Mutations in a minibinder designed against a Bacteroidales transcription regulator

The target is a DeoR/GlpR family DNA-binding transcription regulator from Bacteroidales, possibly a single domain of it.

Target sequence: MELTIYTNSFPIVSELIKRPKIEVIFLGGTLFRSSRVTVGISVFQTLQTVHADWLVLGVCSIHPQLGLSGPDREESAIKRLMLNRACKRIILADNHKLNTAENYVIGSIGDIDYLILEDDMVNEAKEMFSKYRCNII

Starting binder sequence: MRERARIFFTFDPRELRDAEDPGDSSVWRLHLAVLMAFAYAHGLPDEETERERRRFSRSERRKARRLARDFARDDRSLRRRRRR

Predicted starting complex, target first:
Amino acid sequence: MELTIYTNSFPIVSELIKRPKIEVIFLGGTLFRSSRVTVGISVFQTLQTVHADWLVLGVCSIHPQLGLSGPDREESAIKRLMLNRACKRIILADNHKLNTAENYVIGSIGDIDYLILEDDMVNEAKEMFSKYRCNII
Amino acid sequence: MRERARIFFTFDPRELRDAEDPGDSSVWRLHLAVLMAFAYAHGLPDEETERERRRFSRSERRKARRLARDFARDDRSLRRRRRR
């Protein structure tokens, strides 16, 4: 069984260097140093050519009415494209991102299969998102 | 099972409470737990995967084990659909 990971995230690439059994496709482009991700047209072009089995997306604002959002237009557009081209979606959030929203939409809570949080917020999130199908763990 | 599982995997530390050093954040460790779950579900764990088990709390290990089972089940279903 083999894995291929597409990422625009420098921290993810740095971790995967240590794991030689995993194929890594680093989505090149312009590095945003503060977020340690690459952006630009080349990232979009590569993502347009791939259907993924899974998205693992960390981190964005998660709001029960306003959905998933981020503070930067281009980074959020890339996350939105990844979400739309994956079959199943895993979202990880810092507990401080719960019940918050930013200007740029990434997707709906209804699009999420798994929401992964720190233990101390799991029960609150289950109440907050009780009408959605996602598994909160 | 002849085809590679394809994953978009992204992490933006600026979105974290502790964006300056993601290595210490609990949510970064959860990303590593997800990665470990995929490693177990799709391939044999390597030496780095085993080394990182020392870093996980009991809760993080429990989440990883649950996810590995779910991924193995779901990946089989997804691959059957793609063969068509």

All structures and outcomes here are computational predictions, not experimental measurements.

In trial 1, the binder mutations D12Q+P13W are computed to be neutral relative to the starting sequence, which remains the working design. Both lie in the loop after the binder's strand. Q12 replaces a salt bridge to target K79 with a hydrogen bond and removes a negative charge near target E75, changes that may offset each other. W13 keeps the proline's contacts with target P11, S35 and R36 and adds a backbone hydrogen bond to S35.

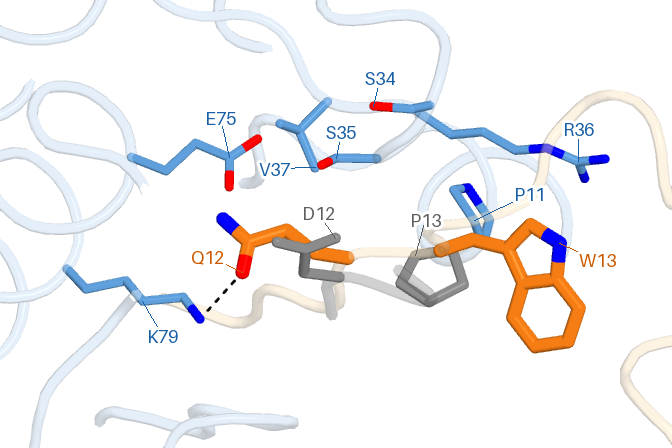
D12Q+P13W near target S35, R36, E75 and K79, with old side chains in gray, new ones in orange and target residues in blue. Dashes in these pictures mark polar contacts in a single prediction; the description keeps to bonds found in a majority of the models.

Trial 2, D46S+R62F+R66Q+F71E, is computed to be strongly unfavorable. The variant cannot be placed reliably on the target, so only the old contacts are informative. Loop residue D46 meets target K21, while in the third helix R62 grazes target D119, R66 lies against target I137, and F71 covers target W54 and I90. Putting a charge on that last hydrophobic patch is a plausible cause, although no mutation is tested alone.

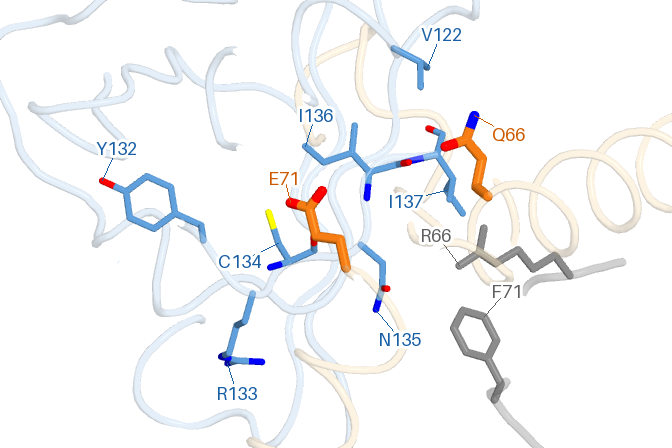
F71E and R66Q, with the variant laid onto the earlier design's pose, and target residues including Y132, I136 and I137.

For trial 3, F11H+R14Y+W28K+R79V is computed to be unfavorable. Binder F11 and the first helix's W28 both rest against the nonpolar target residues P11 and I12. H11 shifts toward target S9, S35 and V37, and K28 makes no lasting contact, so both leave that patch. Y14 gives up a salt bridge to target E75 for contact with C60 and P71, and V79 loses target M1. The lost aromatic cover may explain much of the decline.

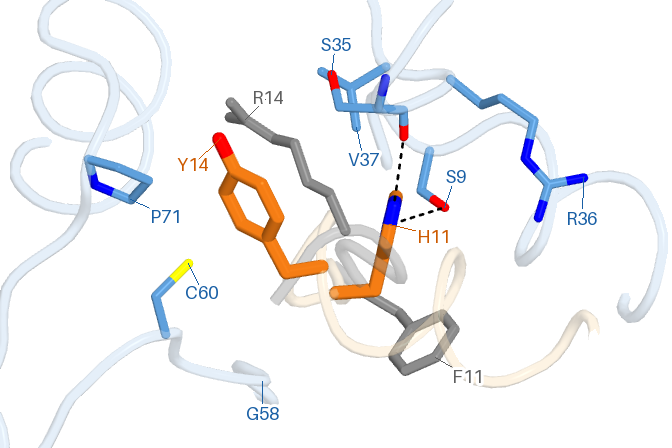
F11H and R14Y with target S9, S35, V37, C60 and P71.

The pair L35I+R66E in trial 4 is computed to be neutral. In the binder's first helix, I35 meets target L16 and R19 just as leucine does. E66 still touches target I137 despite the reversed charge, suggesting that this contact does not need a positive side chain.

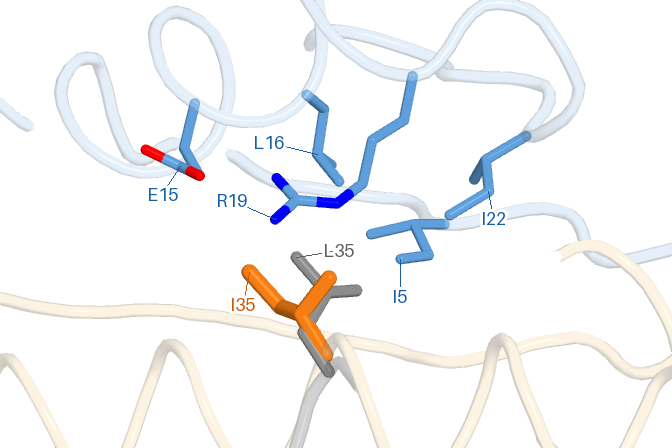
L35I beside target E15, L16 and R19.

Trial 5 introduces A5E+R14Y and is computed to make little difference. Binder E5 preserves the strand's backbone bonds to target E2 and T4 and gains a hydrogen bond to W54, but approaches the like charge of D53. Y14 exchanges the salt bridge with target E75 for a hydrogen bond to R36. That bridge therefore appears replaceable.

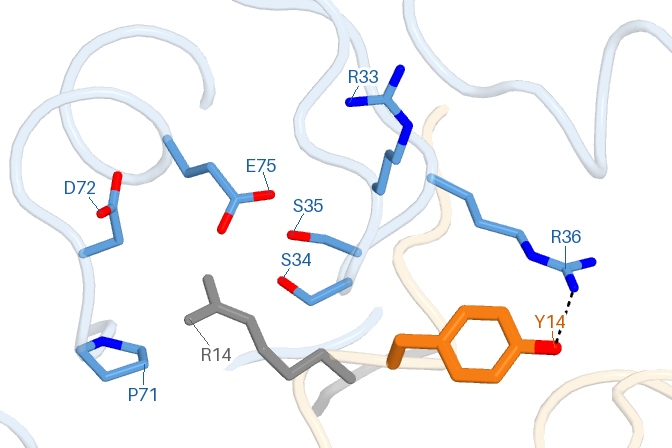
R14Y with target S34, S35, R36 and E75.

In trial 6, I7W+T10S+D74Q+D75M is computed to be unfavorable. On the binder's strand, W7 adds contact with target L3 and I5, while S10, lacking threonine's methyl group, loses L57. In the third helix, Q74 trades a salt bridge to target K88 for a hydrogen bond to W54, and M75 reaches target M1. Binder D12 also loses its bonds to target G58 and K79. These losses may outweigh the new nonpolar contacts.

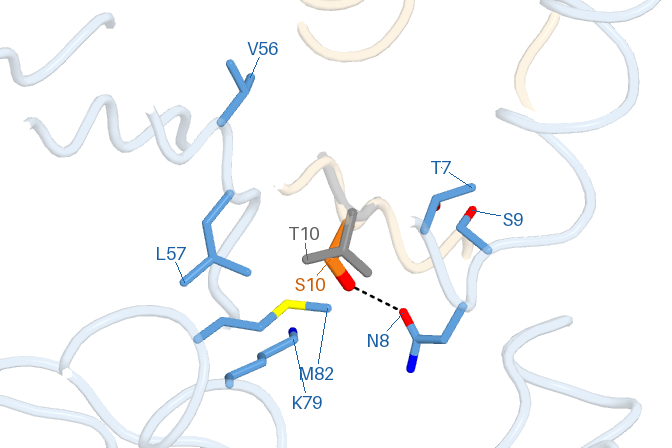
T10S among target N8, V56, L57 and M82.

F9W+P22I, in trial 7, is computed to be favorable and becomes the working design. Binder W9 retains the strand's backbone bonds to target Y6 and T7 and the same hydrophobic neighbors, I5, I12 and V56. Loop position 22 is marginal before and after, brushing target R36 as proline and P11 as isoleucine. The larger indole may fill its site better, but the contacts change too little to establish the source of the gain.

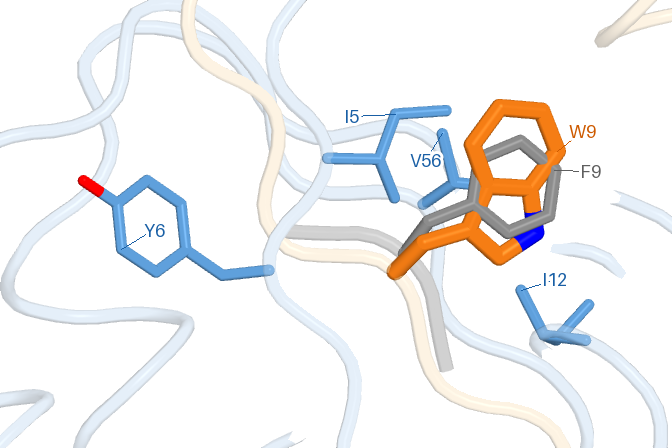
F9W with target I5, Y6, I12 and V56.

Trial 8 tests R6I+K63Q, which is computed to be unfavorable. Binder I6 maintains the strand's backbone bonds to target D53 and W54, stays against Y6 and adds A52. In the third helix, Q63 loses lysine's salt bridge to target D119 and its hydrogen bond to the L117 backbone, and only grazes I137. Binder D74 also loses its bridge to target K88. The missing charge pairs offer a likely explanation.

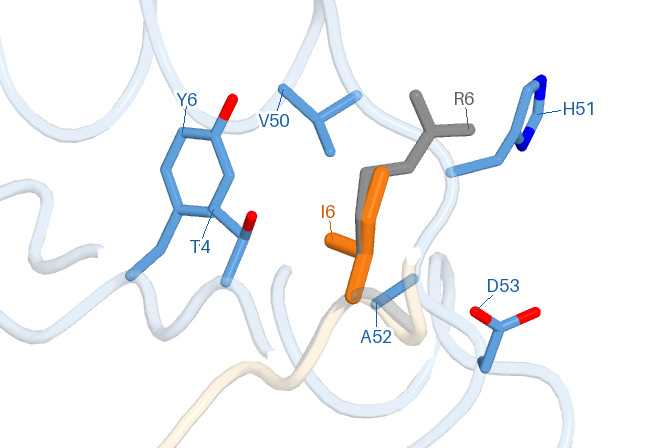
R6I near target Y6, A52 and D53.

The combination P13A+L16V+E52V+D74E in trial 9 is computed to be favorable, and all four mutations join the working design. Unlike proline, binder A13 has a backbone NH, and it gains a backbone hydrogen bond to target S35. V16 gives up only a faint contact with target D94. V52, in the second helix, removes a negative charge near target E15. The longer E74 keeps the salt bridge to target K88 and the contact with W54 while reaching Y114 with a hydrogen bond. Several of these changes could contribute.

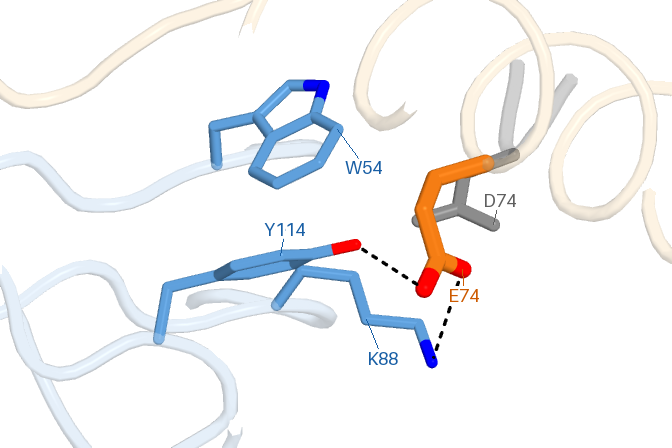
D74E with target W54, K88 and Y114.

In trial 10, T10Y+L32Y+L44W+R66L is computed to be unfavorable. Binder Y10 spreads across target V37, L57 and I78 and hydrogen bonds to E75, while Y32 bonds to target E15 and R19. W44 exchanges target K21 for I22, and L66 loses target I137. Nearby, binder D12 parts from target S35 and binder R17 loses its bond to target H96. The bulky rings might disturb the fit, but the contacts give no clear explanation.

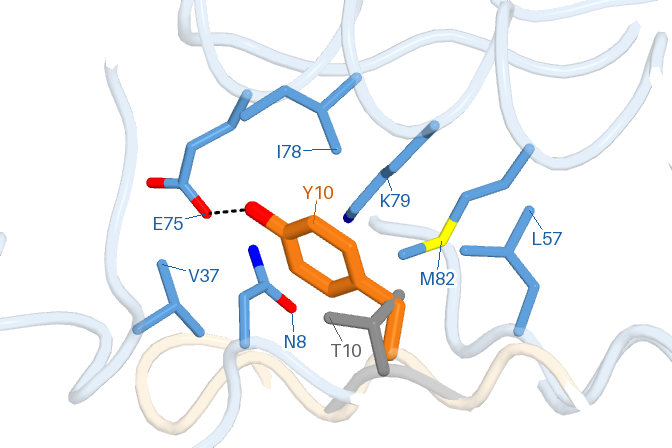
T10Y among target V37, L57, E75, I78, K79 and M82.

Trial 11, A5T+R14S, is computed to be neutral. Binder T5 preserves the strand pairing and adds contact with target L3 and D53. S14 loses the salt bridge to target E75 but forms a backbone bond with S34, again suggesting that this loop position can do without arginine.

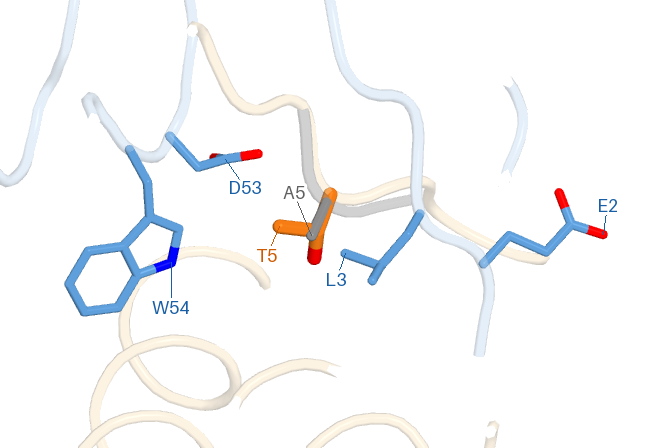
A5T beside target E2, L3, D53 and W54.

For W28Y+F38Y in trial 12, the change is computed to be unfavorable. Both positions are in the binder's first helix. Y28 hydrogen bonds to target E15 but gives up tryptophan's packing against P11 and I12. Y38 leaves target W54 and I90 for L3. Each substitution remains aromatic, yet the altered shape and added hydroxyl seem poorly matched to these hydrophobic surfaces.

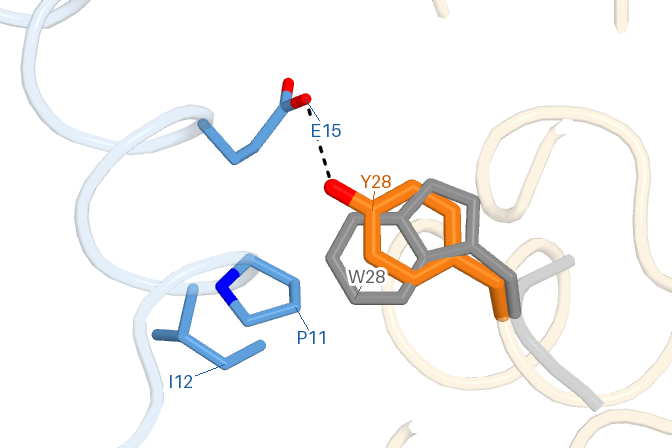
W28Y with target P11, I12 and E15.

Trial 13 combines W9M+W28F and is computed to be unfavorable. Binder M9 keeps the same neighbors, target I5, I12 and V56, with a smaller and more flexible side chain. F28 retains target P11 but loses I12 and E15. Since phenylalanine has no hydroxyl, reduced ring size may be a problem it shares with tyrosine at position 28, although M9 could also be responsible.

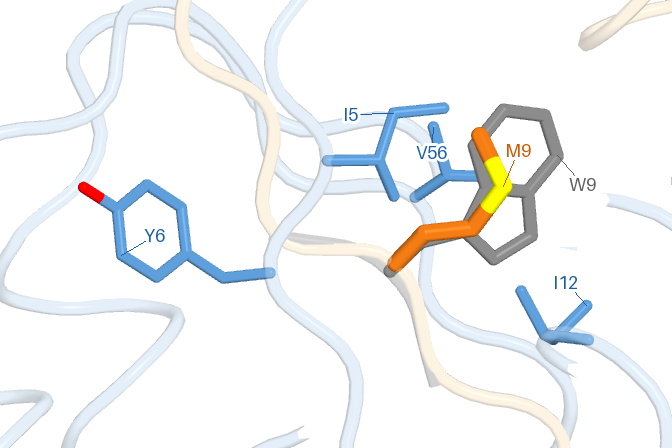
W9M with target I5, Y6, I12 and V56.

In trial 14, A5T+E15D is computed to leave the interface about as good as before. Binder T5 again adds target L3 and D53. The shorter D15 loses contact with target G58 and a backbone hydrogen bond to K97, and only skims V59 and K97. Those loop contacts appear to matter little.

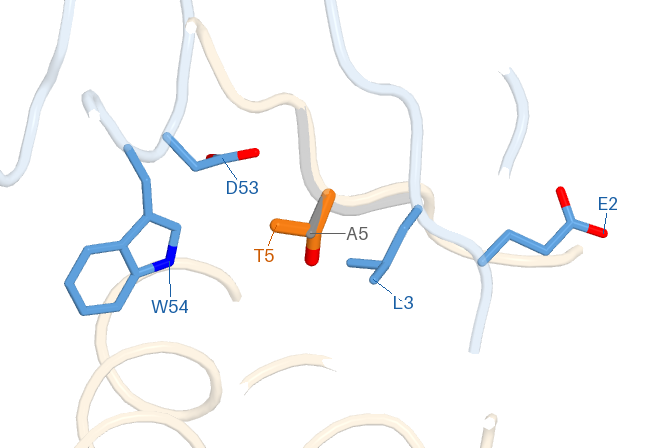
A5T with target E2, L3, D53 and W54.

The set W9F+T10N+D12S+H31Y of trial 15 is computed to be unfavorable. Binder F9 restores the smaller starting ring against target I5, I12 and V56. N10 keeps its hydrogen bond to target N8, while S12 loses the salt bridge to K79. In the first helix, Y31 adds contact with target V56 and a bond to the G58 backbone. The result fits a preference for tryptophan at position 9 without isolating it.

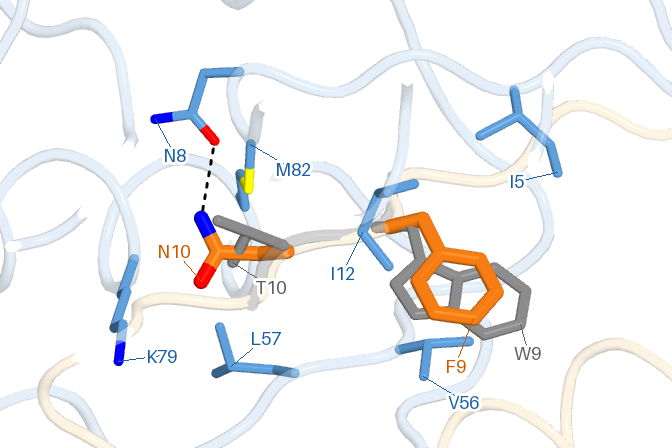
T10N and W9F with target I5, N8, I12, V56, L57 and K79.

Trial 16, F8S+F38L+T49S+F71L, is computed to be unfavorable. Binder S8 maintains the strand's backbone bonds but vacates a pocket formed by target Y6, L47, V50, A52, L55, M82 and R85. L38 loses target W54 and I90, and L71 keeps W54 but loses I90 and Y114. S49 preserves the hydrogen bond to target R19. The widespread loss of hydrophobic packing is the probable cause.

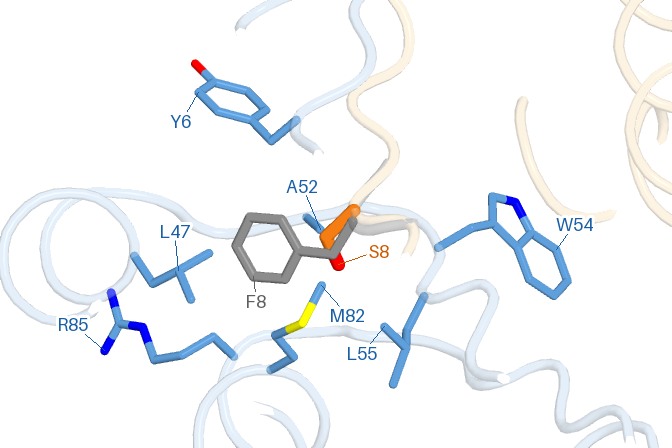
F8S among target Y6, L47, A52, L55, M82 and R85.

In trial 17, R2K+E3N+F8I+R17N is computed to be neutral. Binder I8 retains the pocket contacts except for target Y6, suggesting that a bulky aliphatic side chain can replace the ring. At the binder's N terminus, K2 loses a salt bridge to target E2 and N3 remains marginal. Loop residue N17 loses the hydrogen bond to target H96. These polar contacts seem dispensable.

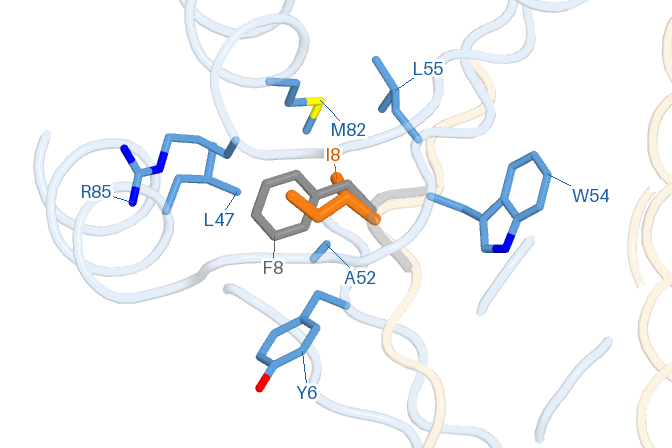
F8I among target Y6, L47, A52, L55, M82 and R85.

With A5T+T10N, trial 18 is likewise computed to be neutral. Binder T5 behaves as before. N10 retains the bonds to target N8 and V56 and adds a backbone bond to G58 and contact with L57. This tolerance makes asparagine an unlikely cause of the decline in trial 15.

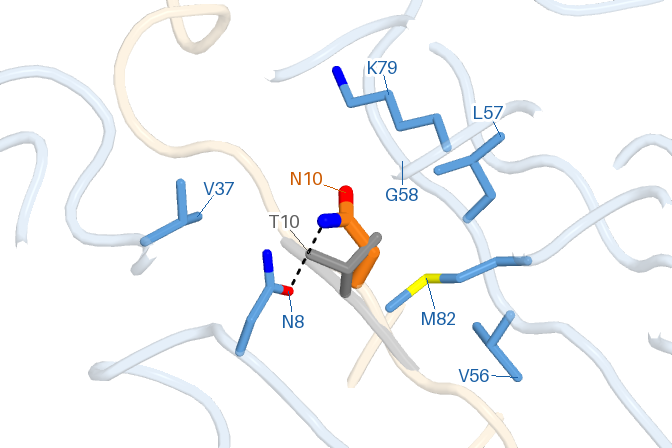
T10N with target N8, V56, L57, G58, K79 and M82.

Trial 19 introduces L30I+H31D+K63F+D70N, computed to be strongly unfavorable. In the binder's first helix, I30 keeps target I116 but trades L117 for L92, and D31 places a carboxylate against the nonpolar L92. F63 meets target I116 and I137 but forfeits the D119 salt bridge and the hydrogen bonds to the L117 and I137 backbones. N70 stays against target Y114. Burying a charge while losing lysine's polar bonds could account for the large penalty.

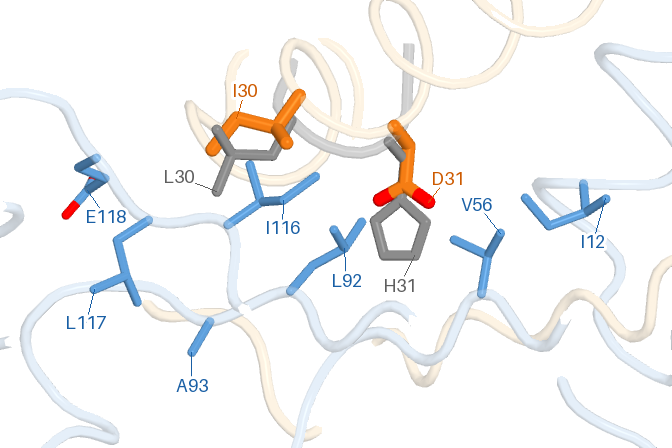
L30I and H31D near target V56, L92, I116 and L117.

The best design overall is the working design from trial 9. It carries F9W+P13A+L16V+P22I+E52V+D74E, which together are computed to be strongly favorable relative to the start, and its interface is predicted with confidence.

Final binder sequence: MRERARIFWTFDAREVRDAEDIGDSSVWRLHLAVLMAFAYAHGLPDEETERVRRRFSRSERRKARRLARDFAREDRSLRRRRRR

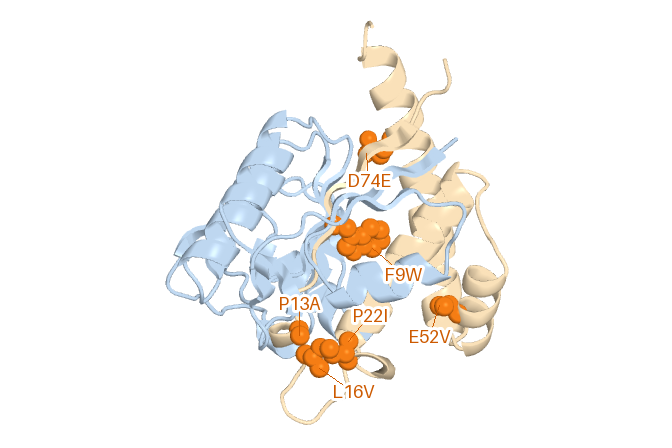
The final complex, with the target in pale blue, the binder in pale orange and side chains that differ from the start as orange spheres.

The predictions favor a binder strand, centered on positions 5 to 10, that pairs with the target backbone on both sides, along E2 to Y6 and D53 to V56. Position 8 appears to need a large hydrophobic residue, phenylalanine or isoleucine, for the pocket around target L47, L55 and M82. Tryptophan is favored at position 9 against target I5, I12 and V56. Around the strand, the preferred arrangement has binder F11 and W28 covering target P11 and I12, and binder F38 and F71 covering target W54 and I90. Among polar contacts, the models favor binder K63 paired with target D119 and an acidic residue at 74 paired with target K88, where glutamate also reaches Y114.

Binder positions 2, 3, 5, 14, 15 and 17 appear tolerant of the substitutions in the neutral trials, and position 10 accepts threonine or asparagine. The predictions argue against shrinking the aromatic residues at 9, 28, 38 and 71, making position 8 small and polar, putting charges against hydrophobic surfaces at 28, 31 or 71, and removing the lysine at 63. Extra contacts alone do not ensure better predicted binding. Because every trial changes several residues, these preferences for individual positions remain inferences.